# Substitutions in a Nanobody Against the Lysobacter Resolvase N-Terminal Domain Protein

The target is the Resolvase, N terminal domain protein, from Lysobacter.

Target sequence: MDPFIIPPTDPREPLRIAMYCQTLWADTDFIGYQKTVITDTLRRCADVPPVLSTYIDNGYCANTQIRPDFQRLLLDVAARKIDVIAVCDWGRLATTDADMGQLLRFFYQHDTLVIECKTTPARLVLLAA

Starting nanobody, numbered sequentially along the chain: QVQLVESGGGLVQSGDSLRLSCTASGRVFIIYIIGWYRQAPGKRRELVADITRRGSTRYADSVKGRFTISRDNTKDTVYLQMNSLKPEDTAVYYCNAKLFFTGENYWGKGTQVTVSS

Folding the sequences together gives this model.
Amino acid sequence: MDPFIIPPTDPREPLRIAMYCQTLWADTDFIGYQKTVITDTLRRCADVPPVLSTYIDNGYCANTQIRPDFQRLLLDVAARKIDVIAVCDWGRLATTDADMGQLLRFFYQHDTLVIECKTTPARLVLLAA
Amino acid sequence: QVQLVESGGGLVQSGDSLRLSCTASGRVFIIYIIGWYRQAPGKRRELVADITRRGSTRYADSVKGRFTISRDNTKDTVYLQMNSLKPEDTAVYYCNAKLFFTGENYWGKGTQVTVSS
Repeated sequence: MDPFIIPPTDPREPLRIAMYCQTLWADTDFIGYQKTVITDTLRRCADVPPVLSTYIDNGYCANTQIRPDFQRLLLDVAARKIDVIAVCDWGRLATTDADMGQLLRFFYQHDTLVIECKTTPARLVLLAA
Repeated sequence: QVQLVESGGGLVQSGDSLRLSCTASGRVFIIYIIGWYRQAPGKRRELVADITRRGSTRYADSVKGRFTISRDNTKDTVYLQMNSLKPEDTAVYYCNAKLFFTGENYWGKGTQVTVSS
């Protein structure tokens, strides 16, 4: 199992990290929990803090296209504005391995990585071999 | 696991140009900085130039204006164009990649550049 170590941020080019939080049912406490898990993980970054953008879909199913902030995230990824997507766990992004695989191919095509922050250290989400 | 292969070194005369290539293979999508270091006999390995994923470049003062780093993401290759070479540029040039995945640096085997007066 390959741990993800968040590398020192290069001062020339701070990482642009998208924090994505999602709940199936409206639940501001669970959104808050996800934010805390992600921000605690990101505080362990080195000398230069990342540029953090926040995307929240409170009460939207992860297997549907009607997630407003997820759609905004996809547009920002396509525009190459995001280096890393940080989630508590990858289930926030997709409900099946097949859907997650499709998303990861799209993200990789746009030089965007995905990390899960629920574990310590955070894990890089990889395509199945 | 990333492998780096350098090419393009050789023997040239002062004032000549050379172009070094470094081709990355393996899990190349986790490279966030790639570039060139050099080491002359009896000296410490020093940064020459590097380039980030978004194309931001950095150069050692001794090579600014003479060397240019660039990348071709379609070939996973980074180039170092070395113009107006001086005998002081004589060294083994190493490709280096810094990775998200392990926090490790990967190094190539190096390519010799020799500049005669």

No laboratory measurement of affinity supports the binding outcomes given here; they are computed predictions, as are the structures.

## Y32F/N105E

The first variant changes Tyr32 in CDR1 to phenylalanine and Asn105 in CDR3 to glutamate. Predicted binding is essentially unchanged from the starting design, which stays the current lead. In that lead, the binder's Tyr32 lies against the target's Pro7, and its side chain hydrogen-bonds to the backbone of Pro8. Phe32 instead rests against the target's Thr9 and Asp10. Phenylalanine has no hydroxyl, so the side-chain hydrogen bond is gone, but the ring still finds a surface to cover, which may be why little changes. Position 105 has no lasting contact with the target before or after, so the added negative charge has no visible role.

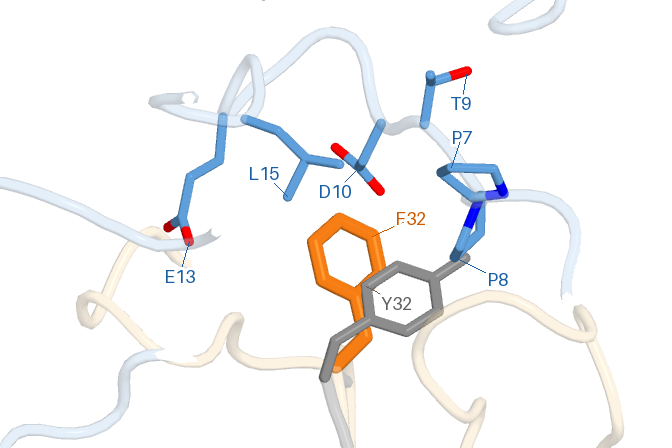
Close-up of Y32F, with the old side chain in gray, the new one in orange and the target's residues, among them Pro7, Pro8, Thr9 and Asp10, in blue. Only one of the repeated predictions is pictured each time, with dashes for its possible hydrogen bonds; a bond that most other predictions lack is treated as absent in the text.

## S56H/F100L

This variant places histidine at Ser56 in CDR2 and leucine at Phe100 in CDR3. The modelled interaction gets stronger, and both substitutions carry forward in the new current lead. Ser56 only grazes the target's Arg12 and Glu13, whereas His56 lies against Arg12 and hydrogen-bonds to Glu13. A larger polar side chain probably suits this charged patch better than a small one.

At position 100, phenylalanine touches the target's Phe4, Pro7, Leu15 and Leu113, while leucine keeps only Leu15. Nearby, the binder's Phe101 picks up Leu113. Tyr32 now hydrogen-bonds to the backbone of Asp10, and the backbone of Arg53 bonds to Glu13. Because the two substitutions arrive together, the gain cannot be assigned to either one.

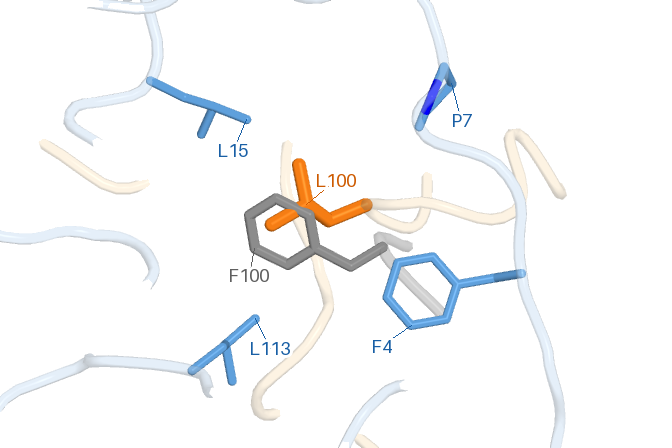
Close-up of F100L, with the target's Phe4, Pro7, Leu15 and Leu113.

## Y32I/L100F

Here Tyr32 becomes isoleucine, and Leu100 goes back to phenylalanine. The variant is predicted to weaken binding, so the current lead stands. In the lead, the binder's Tyr32 touches the target's Thr9 and Asp10, and its side chain hydrogen-bonds to the backbones of Asp10 and Glu13. Ile32 makes only slight contact with Pro8 and Thr9. Its hydrocarbon side chain cannot form those hydrogen bonds, a plausible part of the loss.

Phe100 does gain surface, reaching the target's Ile6 and Pro7 as well as Leu15, but the neighboring Phe101 loses Leu113. The pair does not show which substitution matters more.

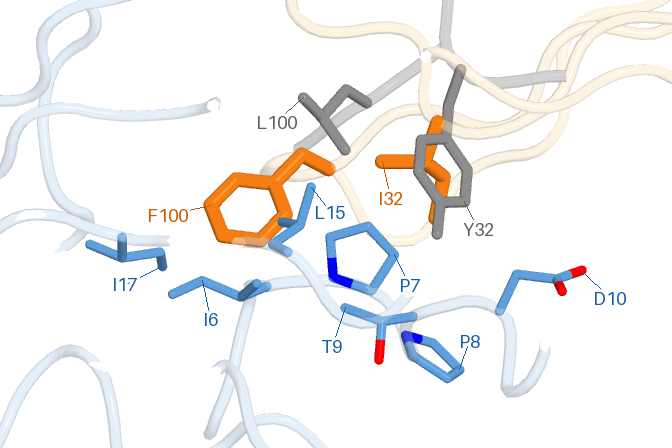
Close-up of Y32I and L100F, with the target's Ile6, Pro7, Pro8, Thr9, Asp10 and Leu15 among the residues drawn.

## L100V/F101R

Two neighbors in CDR3 change: Leu100 to valine and Phe101 to arginine. The modelled interaction gets weaker, and neither substitution is kept. In the current lead, the binder's Phe101 sits among the target's Phe4, Ile6, Pro7, Leu113 and Ile115, and its backbone hydrogen-bonds with that of Ile5. Arg101 gives up this set for a salt bridge with Asp2 and contact with Leu124. A charged side chain is probably a poor replacement for an aromatic ring among so many hydrophobic residues, even with one acidic partner in reach.

Val100, meanwhile, trades the target's Leu15 for Leu113. Its share of the loss is unknown.

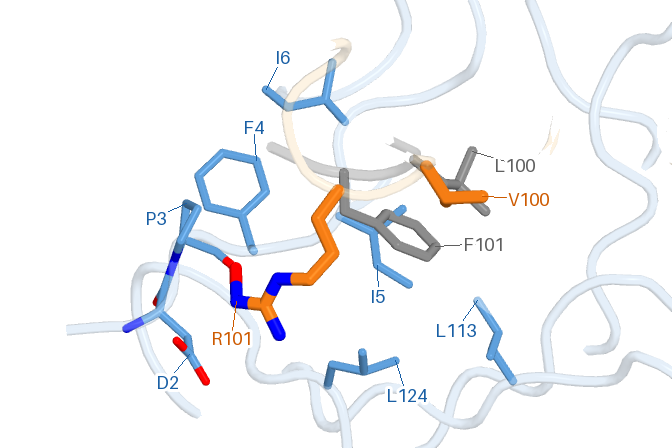
Close-up of L100V and F101R, with the target's Asp2, Phe4, Ile5, Ile6, Leu113 and Leu124 among the residues drawn.

## R54Y/T102W

The next variant puts tyrosine at Arg54 in CDR2 and tryptophan at Thr102 in CDR3. It is predicted to weaken binding severely, and the current lead is unchanged. The binder's Arg54 is heavily engaged: it forms a salt bridge with the target's Glu13, hydrogen-bonds through its side chain to the backbone of Pro14, and bonds to Glu13 through its own backbone. It does all this despite lying near the like-charged Arg16. Tyrosine carries no positive charge and cannot replace the salt bridge, which likely contributes to the drop.

Thr102 merely brushes the target's Ile5 and Pro7. The model does not place either new side chain reliably, so the contribution of Trp102 stays open.

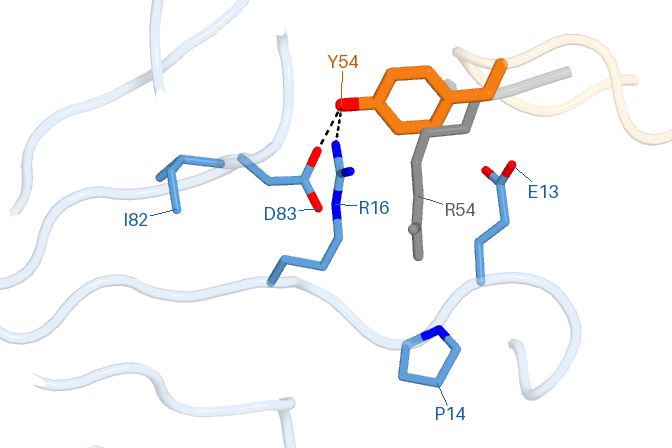
Close-up of R54Y, with the target's Glu13, Pro14, Arg16, Ile82 and Asp83.

## T52P/H56R

Two CDR2 positions change together, Thr52 to proline and His56 to arginine. Binding is predicted to weaken, and the current lead remains. Both original residues serve the same stretch of the target: Thr52 touches Glu13 and hydrogen-bonds to it, while His56 also hydrogen-bonds to Glu13 and lies against Arg12. Proline's side chain cannot hydrogen-bond, so the Thr52 interaction at least should be lost. The new contacts are not modelled with enough confidence to describe, and the two effects cannot be separated.

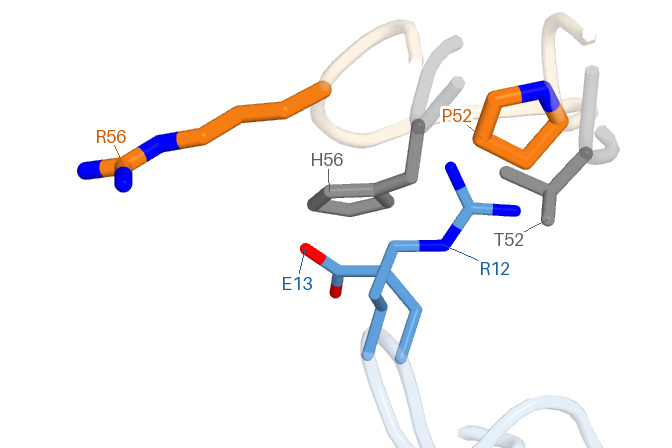
Close-up of T52P and H56R, with the target's Arg12 and Glu13.

## V28Y/R53K/L100I

This variant combines tyrosine at Val28 in CDR1, lysine at Arg53 in CDR2 and isoleucine at Leu100 in CDR3. The modelled interaction strengthens, and all three substitutions enter the new current lead. Val28 has no lasting contact with the target, but Tyr28 covers Tyr108, Leu113, Leu124 and Leu126. A large aromatic side chain seems well matched to this mostly hydrophobic surface.

Lys53 keeps the hydrogen bonds Arg53 makes, from its backbone to Glu13 and from its side chain to the backbone of Asp111. It also gains a salt bridge with the target's Asp83, though it lies near the like-charged Arg16. Ile100 contacts Leu113 rather than Leu15. Around them, the binder's Ile30 now reaches Tyr108 and Asp111, and the backbone of Phe29 bonds to Tyr108. No single substitution can claim the improvement.

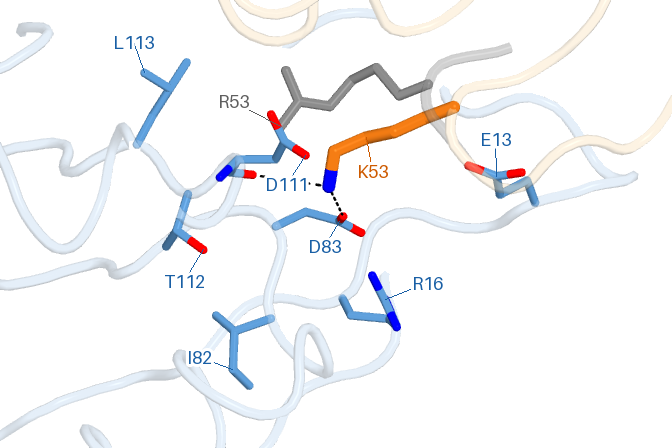
Close-up of R53K, with the target's Glu13, Arg16, Asp83, Asp111 and Leu113 among the residues drawn.

## Y32N/R54Y

Asparagine replaces Tyr32, and tyrosine is placed once more at Arg54. The variant is predicted to bind far more weakly than the current lead, which is retained. In the lead, the binder's Tyr32 lies against the target's Thr9, Asp10 and Leu15 and hydrogen-bonds to the backbones of Asp10 and Glu13. Arg54 still holds its salt bridge with Glu13.

The new side chains have no dependable placement. R54Y has now accompanied a severe loss with two different partners, which points toward the missing positive charge beside Glu13, although neither variant tests it alone.

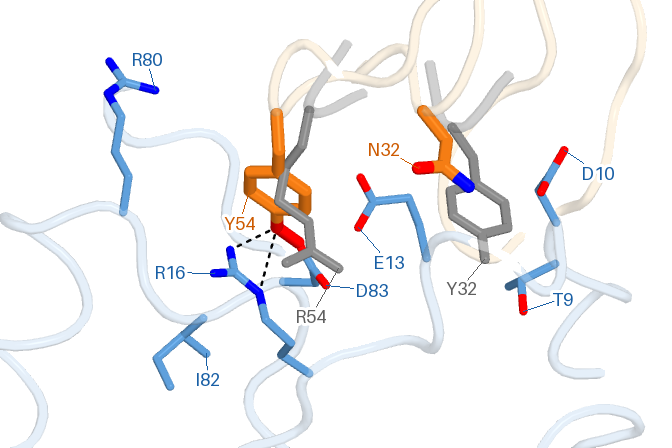
Close-up of Y32N and R54Y, with the target's Thr9, Asp10, Glu13, Arg16 and Asp83 among the residues drawn.

## Y32L/F101M

Leucine takes the place of Tyr32, and methionine that of Phe101. Predicted binding is about level with the current lead, so neither substitution is adopted. Leu32 touches the target's Pro7 but gives up the contacts and hydrogen bonds Tyr32 makes around Asp10 and Glu13. Met101 lies against Leu113 and Leu124, where Phe101 touches Ile115 and Leu124. Methionine is also hydrophobic, so it plausibly suits the same surroundings. The contacts do not explain why losing the Tyr32 hydrogen bonds has so little net effect.

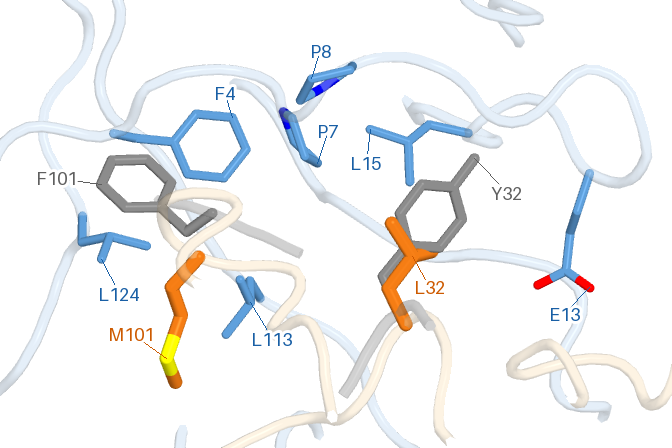
Close-up of Y32L and F101M, with the target's Phe4, Pro7, Pro8, Glu13, Leu113 and Leu124 among the residues drawn.

## K53E/L99R

Glutamate replaces Lys53 in CDR2, and arginine replaces Leu99 in CDR3. The modelled interaction gets much weaker, leaving the current lead in place. The binder's Lys53 forms a salt bridge with the target's Asp83, touches Asp111 and hydrogen-bonds to its backbone. Glutamate reverses the charge beside acidic residues, so repulsion is a likely contributor. Leu99 has only marginal contact with Pro7, and the effect of Arg99 cannot be judged separately, since the model gives no trustworthy position for either new residue.

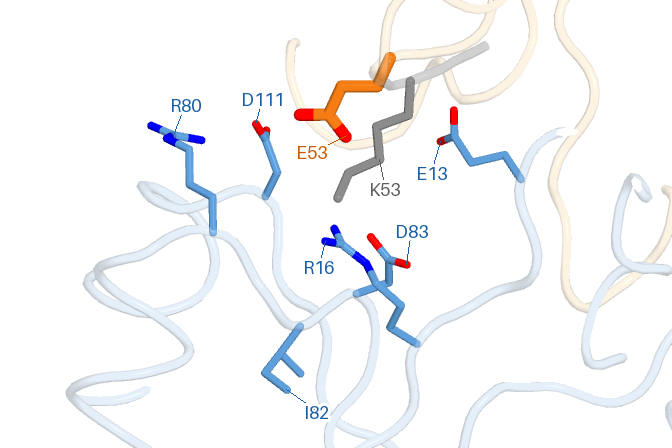
Close-up of K53E, with the variant laid onto the earlier design's pose and the target's Glu13, Arg16, Asp83 and Asp111 among the residues drawn.

## I30V/Y32I/K53V

Three positions change at once: Ile30 and Tyr32 in CDR1 become valine and isoleucine, and Lys53 in CDR2 becomes valine. Binding is predicted to weaken greatly, and the current lead holds. The binder's Ile30 contacts the target's Tyr108, Asp111, Thr112 and Leu113, Tyr32 bonds to the backbones of Asp10 and Glu13, and Lys53 pairs with Asp83. Valine at 53 has no charge to offer Asp83, which may account for part of the loss. With no reliable view of the new contacts, the three effects remain entangled.

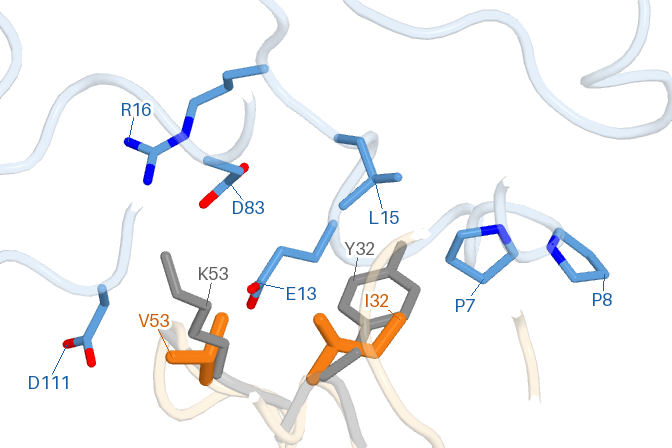
Close-up of Y32I and K53V, with the variant laid onto the earlier design's pose and the target's Pro8, Glu13, Arg16, Asp83 and Asp111 among the residues drawn.

## Y28T/Y32L

Both CDR1 tyrosines are replaced, Tyr28 by threonine and Tyr32 by leucine. The variant is predicted to weaken binding by a wide margin, and the current lead stays. Tyr28 covers the target's Tyr108, Leu113, Leu124 and Leu126; Thr28 has no lasting contact there, probably because it is much smaller and lacks the ring. Ile30 also loses Tyr108 and Asp111. Phe29 compensates in part by touching Tyr108 and Leu113, but its backbone bond to Tyr108 disappears.

Leu32 contacts only Pro8. Since Y32L appears without a net penalty beside F101M, suspicion falls more on Y28T, though this pair alone cannot settle it.

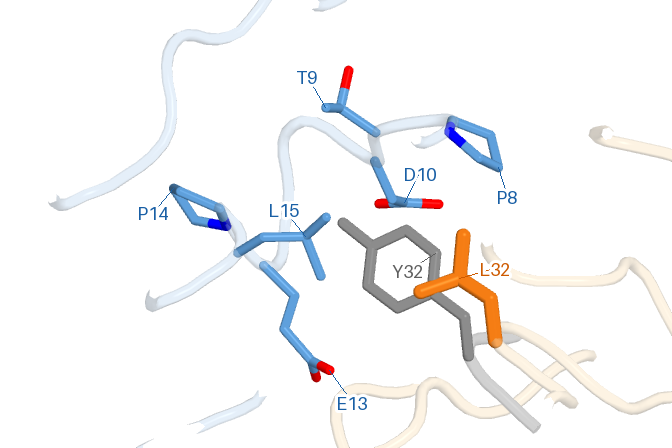
Close-up of Y32L, with the target's Pro8, Thr9, Asp10, Glu13, Pro14 and Leu15.

## Y28T/F101M

Threonine again replaces Tyr28, this time alongside methionine at Phe101. Predicted binding falls sharply, and the current lead is kept. Met101 is well occupied, touching the target's Leu113, Ile115 and Leu124 and sharing a backbone hydrogen bond with Ile5. Thr28 again has no lasting contact, and Ile30 again loses Tyr108 and Asp111. Y28T is common to both steep losses, while its two partners together leave binding about level. The likeliest reading is that the loss of the aromatic side chain at 28 is responsible.

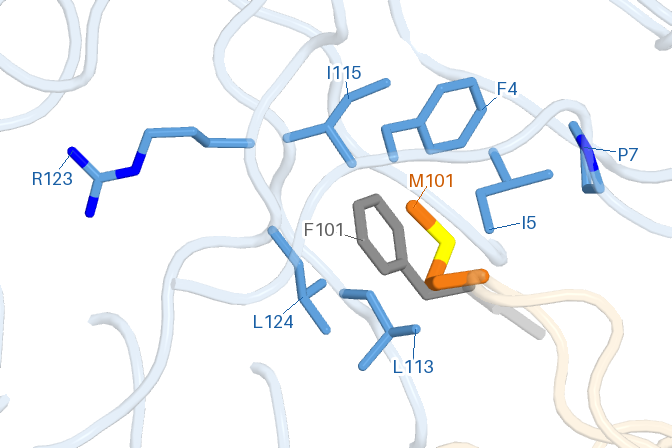
Close-up of F101M, with the target's Phe4, Ile5, Leu113, Ile115 and Leu124 among the residues drawn.

## Y32K/F101Y

Lysine is introduced at Tyr32 and tyrosine at Phe101. The variant is predicted to bind more weakly than the current lead, which continues unchanged. Lys32 hydrogen-bonds to the backbone of the target's Pro8 but loses the contacts with Thr9, Asp10 and Leu15. Lysine has no aromatic ring to cover that surface, a possible cause of the decline. Tyr101 touches Phe4, Leu113 and Leu124, so it is not short of contacts, and its own effect remains uncertain.

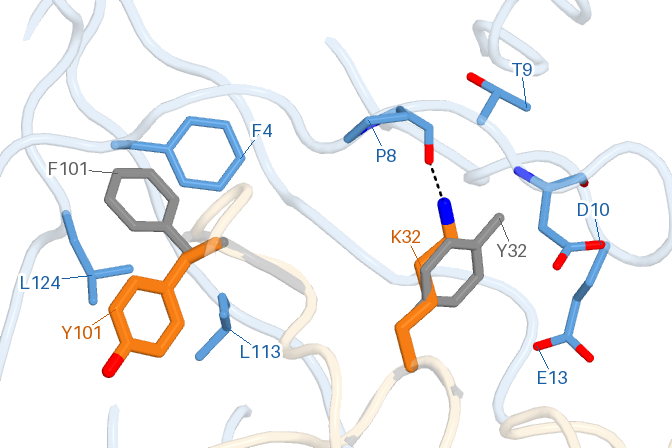
Close-up of Y32K and F101Y, with the target's Phe4, Pro8, Thr9, Asp10, Leu113 and Leu124 among the residues drawn.

## F101M/G103P

Two CDR3 substitutions are paired, methionine at Phe101 and proline at Gly103. The modelled interaction gets stronger, and both become part of the new current lead. Met101 contacts the target's Leu113, whereas Phe101 touches Ile115 and Leu124. Gly103 has no lasting contact, but Pro103 lies against Ile5. Proline adds a nonpolar side chain where glycine has none, which may help. Tyr32 also gains contact with Glu13. G103P is not tested without F101M, so the credit is shared.

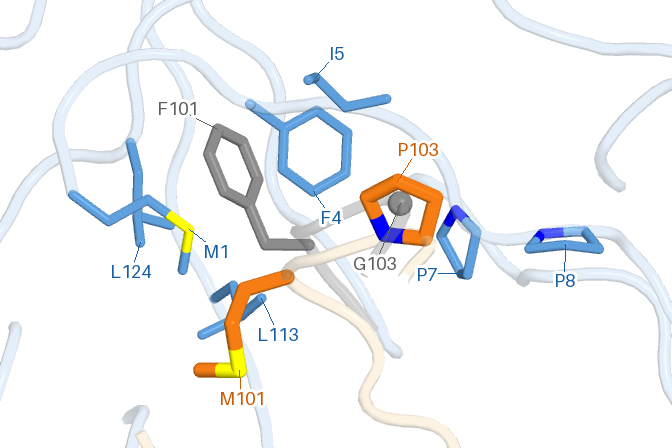
Close-up of F101M and G103P, with the target's Phe4, Ile5, Pro7, Leu113 and Leu124 among the residues drawn.

## The best design

This last lead is the best design overall. It differs from the starting nanobody by V28Y/R53K/S56H/L100I/F101M/G103P and is predicted to bind far more strongly, with moderate confidence in its modelled interface.

Final nanobody: QVQLVESGGGLVQSGDSLRLSCTASGRYFIIYIIGWYRQAPGKRRELVADITKRGHTRYADSVKGRFTISRDNTKDTVYLQMNSLKPEDTAVYYCNAKLIMTPENYWGKGTQVTVSS

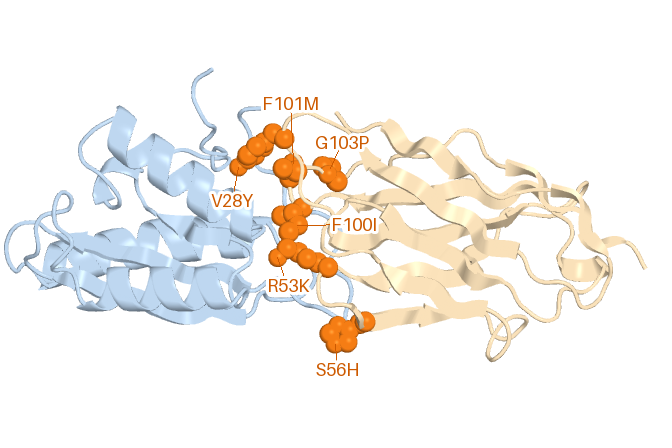
The whole final complex, with the target in pale blue, the binder in pale orange and the side chains that differ from the start as orange spheres.

## What this target wants from a binder

The predictions favor a binder that joins a hydrophobic patch to a charged one. On the hydrophobic side, position 28 calls for a large aromatic residue against the target's Tyr108, Leu113 and Leu126; threonine there accompanies a steep loss twice. Ile30 supports the same region. In CDR3, positions 100 and 101 favor nonpolar side chains, with isoleucine and methionine in the best design. Arginine at 101 is best avoided, and tyrosine there is doubtful. Proline at 103 looks useful beside Ile5, though it is tested only with F101M.

On the charged side, the predictions favor keeping Arg54 for Glu13 and a positive residue at 53, near Asp83 and Asp111. Variants with tyrosine at 54, or with glutamate or valine at 53, all fall far behind, though always with other changes present. Thr52 and His56 both hydrogen-bond to Glu13, and replacing them together weakens predicted binding. Asp50, which pairs with Arg12, is never varied, so its importance is inferred from contacts alone.

Position 32 is more forgiving. Tyrosine remains the choice in the best design, but phenylalanine and leucine each appear in a variant that holds level. Isoleucine, asparagine and lysine appear only in weaker variants, never alone. The broad advice is to match nonpolar surface with nonpolar or aromatic side chains, to meet the target's acidic residues with positive charge or hydrogen bonds, and to avoid placing negative charge beside Asp83 and Asp111.